The surface that the binder covered on its target, a pyridoxamine 5'-phosphate oxidase N-terminal domain-containing protein from Actinomycetota, was assembled from strands, helices and loops, and it mixed aromatic side chains with polar and positively charged ones. The binder was a helical miniprotein of 63 residues.

Target sequence: MTDKNDGHGLHPRVKELASGENFAALTTIMPDGHPQTQVMWDDADSDHLLINTEVHRQKFKNVERDPTVTLTIWEKDDPYNFVEVRGEVVEKAKGPEAREHIDELSHKYHGRAYGTPIRSERVVLRIAPLRQVIRTPS

Starting binder sequence: MTIMEELIAIAGAVVEAEDKNDQEKVAYYQKLWADRTEAAYSSGQITKAQKDEVFQALVEFRQ

Modelled complex:
Amino acid sequence: MTDKNDGHGLHPRVKELASGENFAALTTIMPDGHPQTQVMWDDADSDHLLINTEVHRQKFKNVERDPTVTLTIWEKDDPYNFVEVRGEVVEKAKGPEAREHIDELSHKYHGRAYGTPIRSERVVLRIAPLRQVIRTPS
Amino acid sequence: MTIMEELIAIAGAVVEAEDKNDQEKVAYYQKLWADRTEAAYSSGQITKAQKDEVFQALVEFRQ
């Protein structure tokens, strides 16, 4: 049996919170070095945290220049139960995948397809974890 | 324009100002949004569920 948990993949708790309806605080680095934090919908695949955004937004410009990010994800009804992931953006996926993914996120968080006008290209940010901090009451 | 449509439009204005790095407009629209939303809720013009919908719209617009 191959042990798939000995690498640098997502901690199971991080994946659990990201896959749920929990919000994430995404921090990116501004051109002057100051951090910018915004609350985002989030997701996870087998190895990466996922954030979907548009290429005109400041957060995309930030990660395009400096891939360093931090995500804090807290349990919806228990903010003492949270995870912090320090990571980096390793892929920026555009096209039909990104368009489909924002609809999937909208269904997860809002119960319907994404209805906000799209004003620039959608992009999925794949975030590889460098450090993962788990805070749970038990 | 309904009260819900107004509150959601102001949330859009916040995000538009953020996208343009216009910190004066961010401050103006953020305060307007917060004040108008709380006033509508406390006066009974919108329900708790509708207030939550307005907050969700702000998060959605920031995607």
């Amino acid at each position: 049996m191959t042990d798939k948990n000995d690498g640098h993949g997502l901690h199971p708790r991080v994946k659990e919170l990201a896959s749920g309806e929990n919000f994430a605080a995404l921090t990116t680095i501004m051109p002057d070095g100051h951090p910018q934090t915004q609350v985002m919908w989030d997701d996870a695949d087998s190895d990466h945290l996922l954030i979907n955004t548009e290429v005109h937004r400041q957060k995309f410009k930030n990660v395009e220049r400096d891939p360093t990010v931090t995500l804090t994800i807290w349990e919806k009804d228990d903010p003492y139960n949270f995870v912090e992931v320090r990571g980096e953006v390793v892929e920026k996926a555009k096209g039909p995948e990104a368009r489909e993914h924002i609809d999937e996120l909208s269904h997860k968080y809002h119960g319907r397809a994404y209805g906000t006008p799209i004003r620039s290209e959608r992009v999925v940010l794949r975030i590889a974890p460098l450090r993962q901090v788990i805070r749970t009451p038990s | 324009m309904t009260i819900m449509e107004e509150l959601i439009a102001i949330a859009g204005a916040v995000v538009e100002a953020e996208d343009k790095n216009d910190q004066e407009k961010v401050a103006y629209y953020q305060k307007l949004w917060a004040d108008r939303t709380e006033a509508a809720y406390s006066s009974g013009q919108i329900t708790k569920a509708q207030k939550d919908e307005v907050f969700q719209a702000l998060v959605e617009f920031r995607q």

All structures and effects on binding described here came from computational prediction, not from laboratory measurement.

At the start, the binder's third helix and terminal Gln63 made most of the contacts, lying against the target's Phe23, Trp41, His110 and their neighbours. On the first helix, Asp19 hydrogen-bonded to target His56 and formed salt bridges with target Arg57 and Arg119.

The first candidate, D19Y+V59S, was predicted to engage the target less well than the starting design. It gave up the charge of Asp19 and the nonpolar Val59, which had rested against target Phe23 and Val39. No reliable bound arrangement emerged, and neither mutation could be blamed alone.

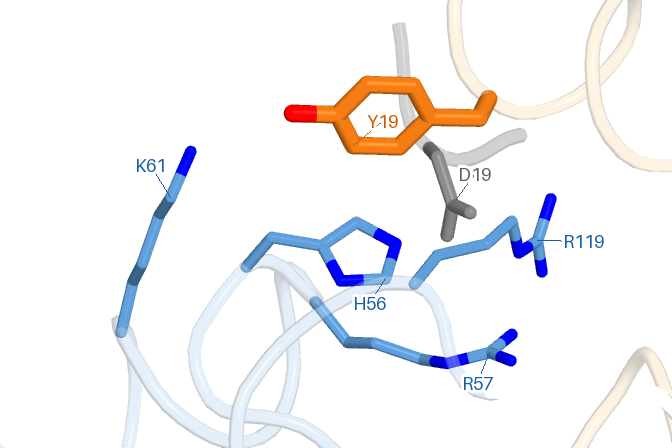
D19Y beside target His56, Arg57 and Arg119, with the old side chain gray, the new one orange and target residues blue. Only one of the repeated predictions is pictured each time, with dashes for its possible hydrogen bonds; some don't hold up in repeat predictions, and the text doesn't count them.

By the model's reckoning, V59G bound about as well as the starting design, which was retained. Glycine lost the packing against target Phe23 and Val39, but small gains elsewhere, including a hydrogen bond from binder Gln56 to target Arg112, may have compensated.

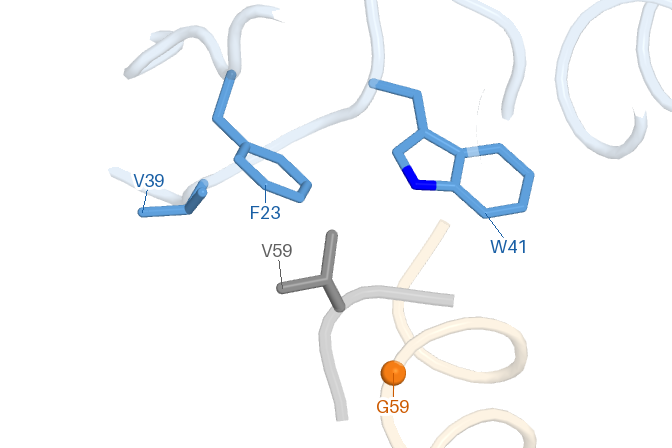
V59G beside target Phe23, Val39 and Trp41.

When V15D+F61Q was compared with the starting design, the predicted advantage lay with the start. Binder Val15 had only grazed target Arg57, while Phe61 had leaned on target Thr116. Both became polar, but the candidate could not be placed with confidence, leaving the cause unresolved.

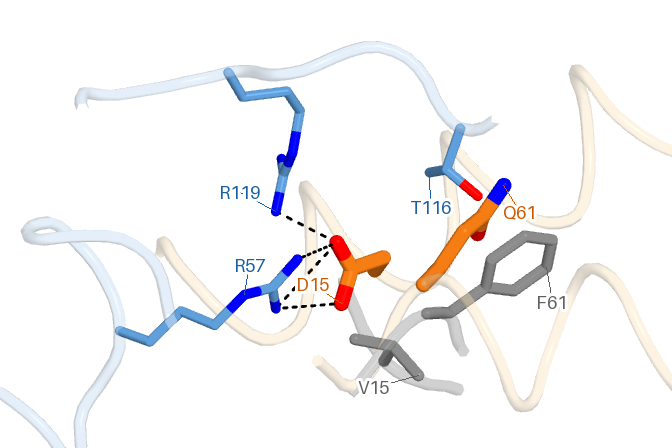
V15D+F61Q near target Arg57, Thr116 and Arg119.

D19L left the computed affinity about unchanged and was not kept. Leucine merely brushed the target residues that aspartate had held, while binder Glu16 picked up a salt bridge to target Arg119. The charge at position 19 therefore appeared dispensable.

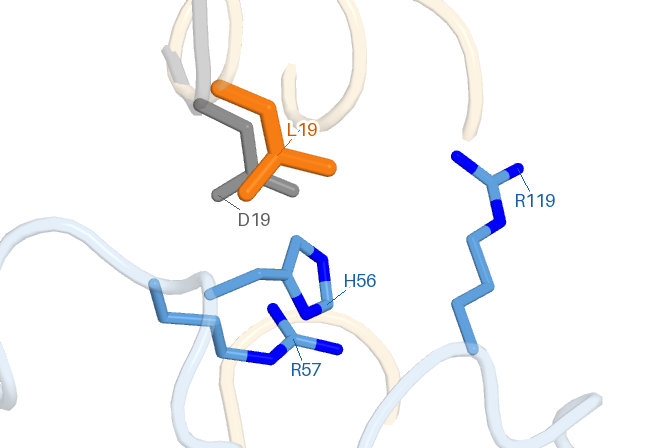
D19L beside target His56, Arg57 and Arg119.

For E24K+R62Q, the model's verdict was roughly neutral for binding, and the starting design stayed. Binder position 24 had no lasting contact before or after. Gln62 lost arginine's packing against target Gln38 but kept the hydrogen bond to target Lys59, which came from the binder's backbone.

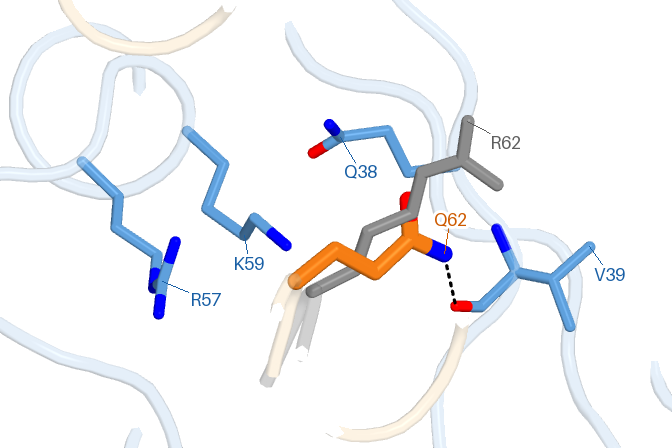
R62Q near target Gln38, Val39, Arg57 and Lys59.

With E53S+R62W in place, predicted binding fell. Serine removed the charge that had paired binder Glu53 with target Arg112, and tryptophan put a bulky ring where Arg62 had met target Gln38. Either could have hurt, and the modelled complex was too uncertain to interpret.

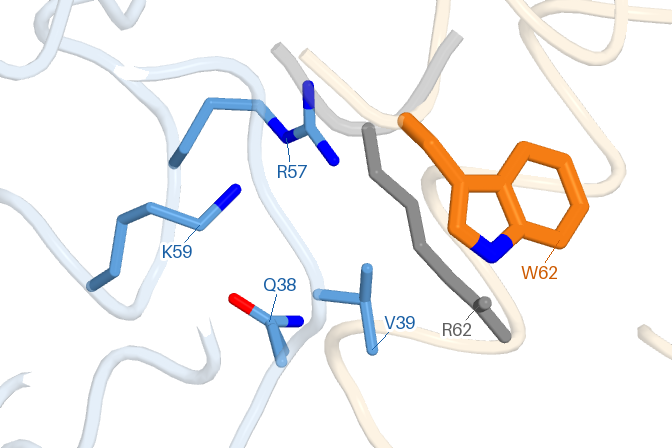
R62W near target Gln38, Val39, Arg57 and Lys59.

Q56M was predicted to strengthen engagement with the target. Glutamine had touched target His110 and hydrogen-bonded to the backbone of target Tyr109. Methionine gave up that bond and nestled against target Phe23, Trp41, Tyr109 and His110. Its flexible, sulfur-containing side chain probably suited these aromatic rings better than a polar amide did. This candidate became the best design so far.

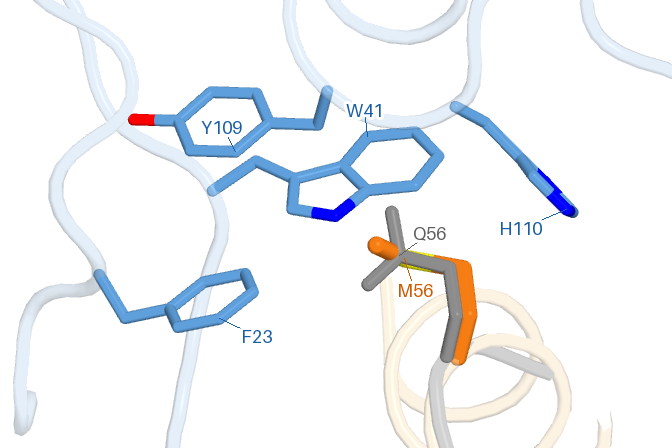
Q56M among target Phe23, Trp41, Tyr109 and His110.

The model rated E53Y, added to that design, a far weaker binder. Glu53 had hydrogen-bonded to target His110 and formed a salt bridge with target Arg112. Neutral tyrosine could not replace the charge pairing, a plausible cause, although no trustworthy structure showed where its ring went.

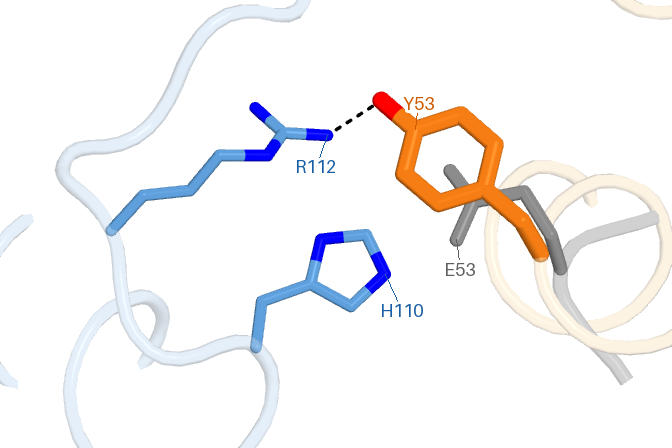
E53Y beside target His110 and Arg112.

Between M56L+R62Y and the best design so far, the predicted advantage went to the latter. Leu56 reached only His110 of the target's aromatic cluster, whereas Tyr62 preserved arginine's contacts with target Gln38 and Lys59. The contacts cast suspicion on position 56, but this pair alone could not establish it.

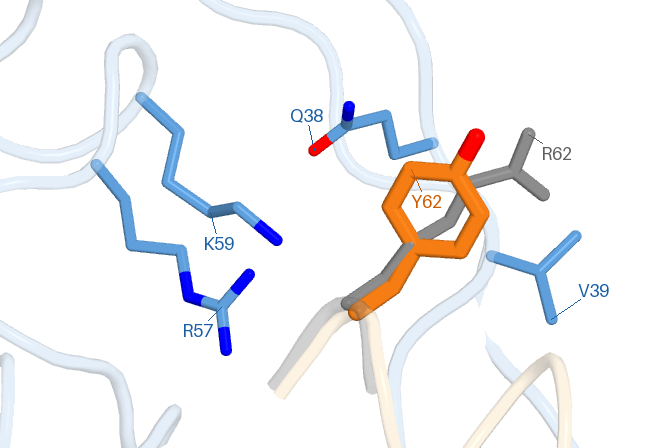
R62Y near target Gln38, Val39, Arg57 and Lys59.

E18Q+F61D lowered the computed affinity sharply. Binder Glu18 had hydrogen-bonded to target Gln38, and Phe61 had lain against target Thr116. Aspartate is generally unfavorable near the C-terminal end of a helix, which may have contributed, but there was no dependable complex in which to trace the loss.

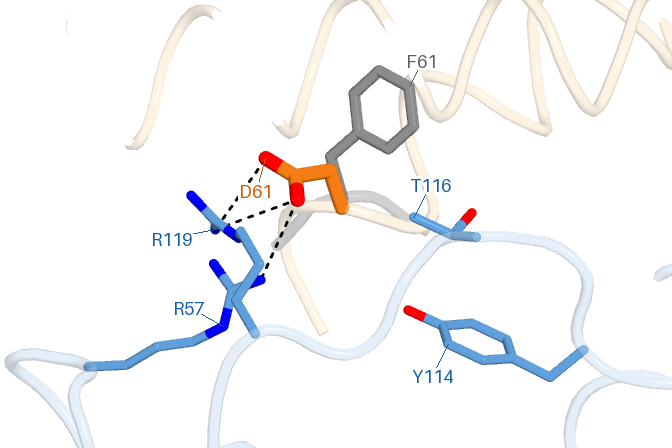
F61D near target Arg57, Tyr114, Thr116 and Arg119.

The model judged V59L+F61K stabilizing for binding. In the Met56 design, Val59 had touched only target Trp41; the longer leucine also reached target Phe23 and Val39. Lys61 retained both the packing against target Thr116 and the backbone hydrogen bond to target Arg57. Fuller nonpolar packing was a reasonable explanation, though lysine's share was unknown. Both mutations joined Q56M in the best design so far.

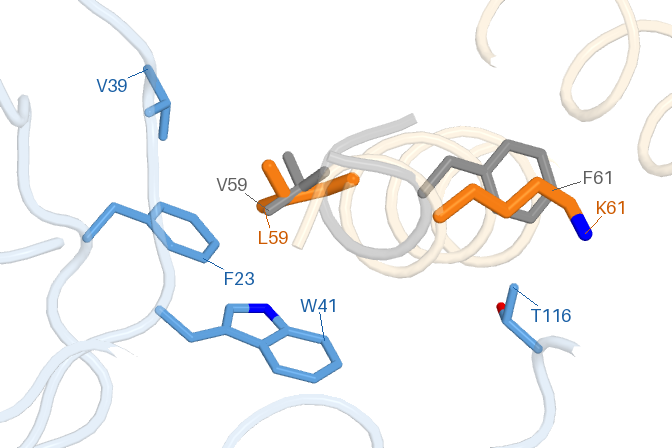
V59L+F61K with target Phe23, Val39, Trp41 and Thr116.

With E53R+E60R in place, predicted binding dropped steeply. Arg53 lost hold of target His110 and Arg112, Arg60 lost glutamate's hydrogen bonds to target Gly115 and Thr116, and binder Met56 shed most of its aromatic packing. Reversing both charges near target Arg112 probably introduced repulsion and unsettled the helix's fit.

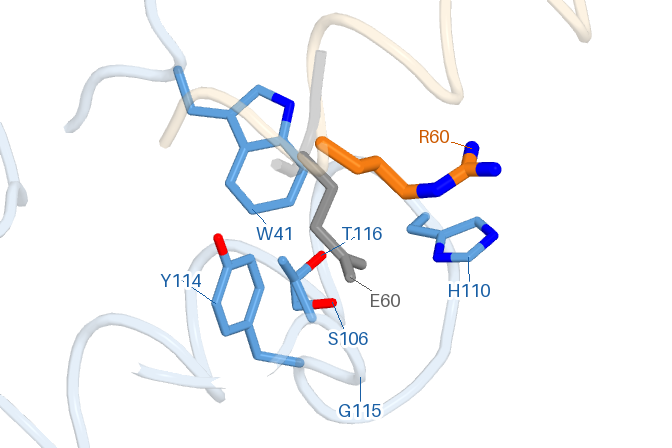
E60R among target Trp41, His110, Tyr114, Gly115 and Thr116.

The modelled engagement of E60L with the target was far weaker. Leucine still lay against target Trp41 and Tyr114, but its side chain could not accept the hydrogen bonds that glutamate had taken from target His110, Gly115 and Thr116. Binder Glu53 also lost its contacts. Packing alone seemed insufficient here, since covering polar groups without offering them partners is costly.

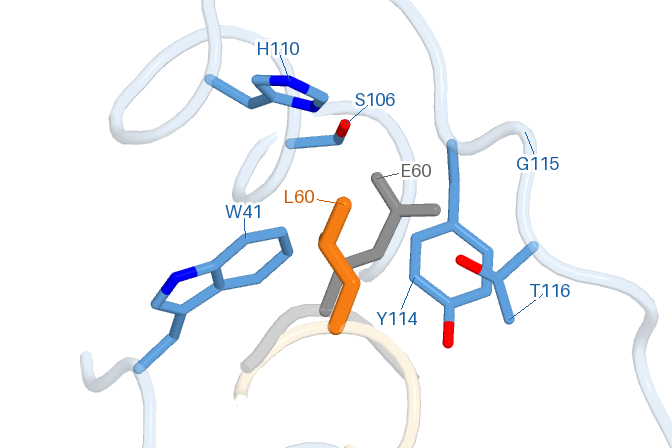
E60L among target Trp41, His110, Tyr114, Gly115 and Thr116.

By the model's estimate, D19I was a stronger binder than the best design so far, and it was carried forward. Isoleucine exchanged aspartate's salt bridges and hydrogen bond for packing against target Arg57. It may have fitted the nonpolar stem of that arginine more snugly than leucine, which had only brushed it. Leucine had been tried in an earlier background, however, so the comparison was imperfect.

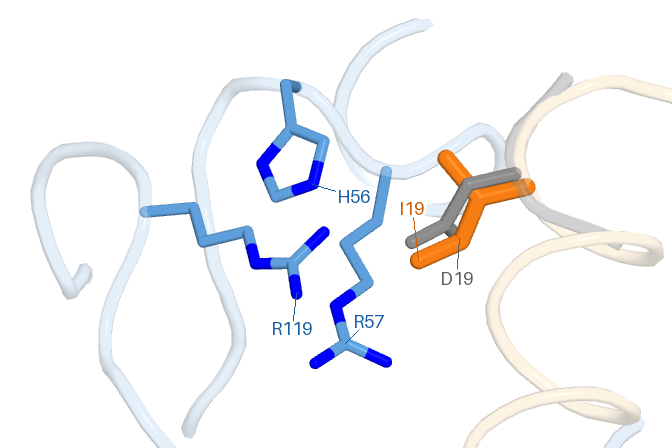
D19I beside target His56, Arg57 and Arg119.

Set against this new best design, V14I+L59V was at a predicted disadvantage. Binder position 14 made no stable contact with either side chain, while Val59 kept target Trp41 but lost Phe23 and Val39. This agreed with a benefit from leucine's reach, although an effect of Ile14 within the binder could not be excluded.

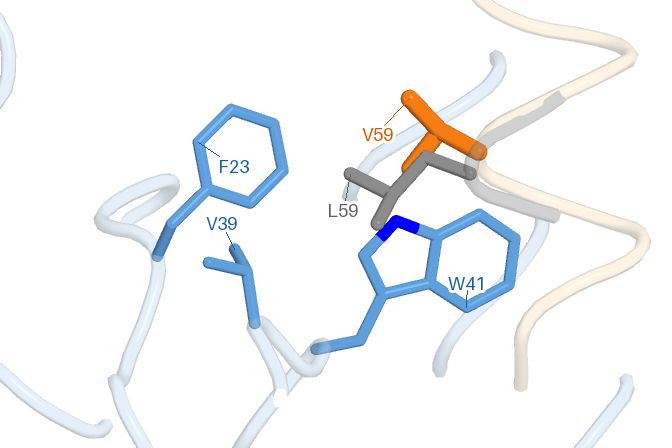
L59V beside target Phe23, Val39 and Trp41.

M56E+L59I greatly reduced the expected affinity. Glu56 made only glancing contact with target His110, Ile59 missed target Val39, and binder Glu53 lost its partners. A carboxylate was probably a poor match for the aromatic cluster, though the two mutations were not separated.

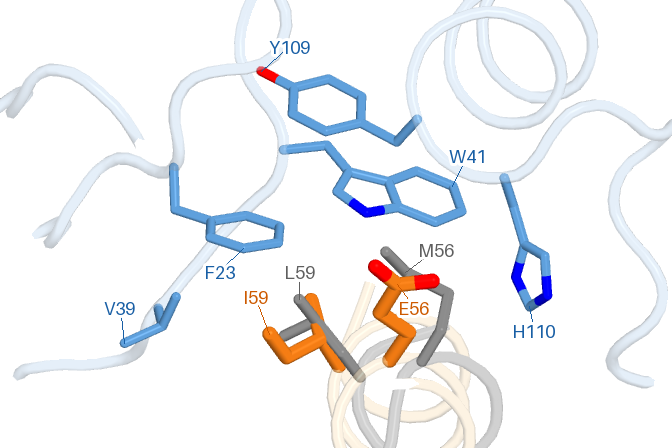
M56E+L59I among target Phe23, Val39, Trp41, Tyr109 and His110.

For M56L alone, the computed verdict was destabilizing for binding. Leucine again touched target His110 but not Phe23, Trp41 or Tyr109. With no accompanying mutation, the result suggested that being nonpolar was not enough, and that the site favored methionine's longer, unbranched chain.

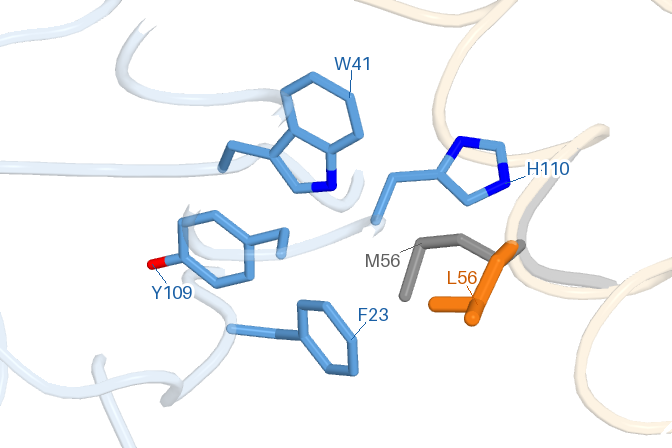
M56L among target Phe23, Trp41, Tyr109 and His110.

With E60D+Q63V in place, predicted binding fell a long way. Aspartate kept the charge of binder Glu60 on a shorter arm, and valine lacked the amide with which Gln63 had bonded to the backbone of target Trp41. Either might have broken a polar anchor, but the model found no convincing placement for this candidate.

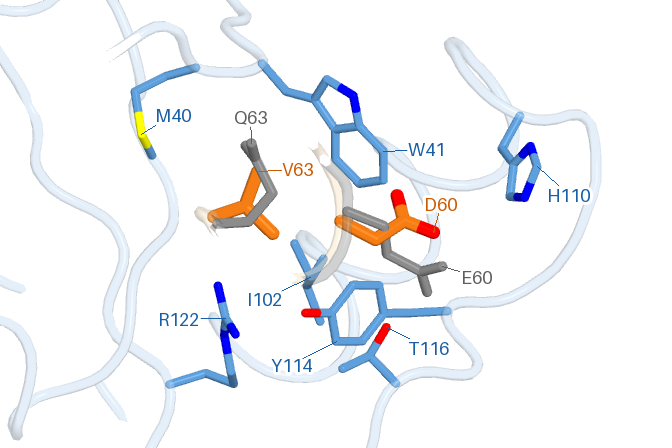
E60D+Q63V with target Met40, Trp41, His110, Tyr114, Thr116 and Arg122.

The best design overall carried D19I+Q56M+V59L+F61K. It was predicted to bind far better than the starting design, and its interface was modelled with confidence.

Final binder sequence: MTIMEELIAIAGAVVEAEIKNDQEKVAYYQKLWADRTEAAYSSGQITKAQKDEVFMALLEKRQ

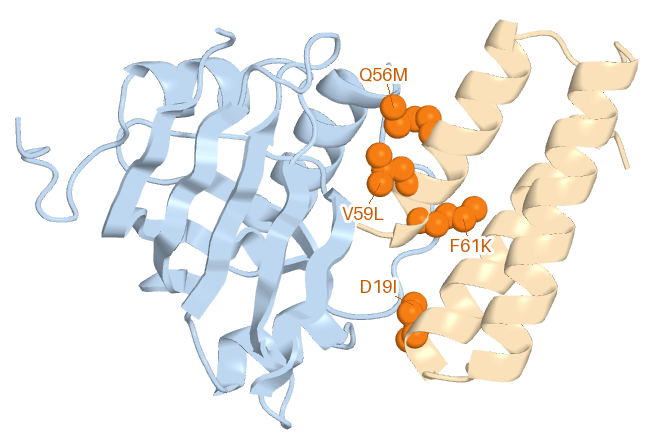
The whole final complex, with the target pale blue, the binder pale orange and the side chains that differ from the start as orange spheres.

For this target, the predictions favored a third helix that combined nonpolar reach with acidic anchors. Methionine at binder position 56 spanned target Phe23, Trp41, Tyr109 and His110, and leucine at 59 extended the packing to target Val39. Glutamates at 53 and 60 engaged target His110 and Arg112, with Glu60 also bonding to the backbone of target Gly115 and Thr116. Binder Gln63 held the backbone of target Trp41, though its contribution was never isolated. On the first helix, isoleucine at 19 was preferred to aspartate against target Arg57.

Binder positions 61 and 62, which hydrogen-bonded through their backbones, accommodated lysine and glutamine respectively. The predictions argued against leucine at 56 and, more tentatively because the evidence came from paired mutations, against an acid at 56 or 61 and valine or isoleucine in place of Leu59. Every candidate that replaced Glu53 or Glu60 was predicted to bind more weakly.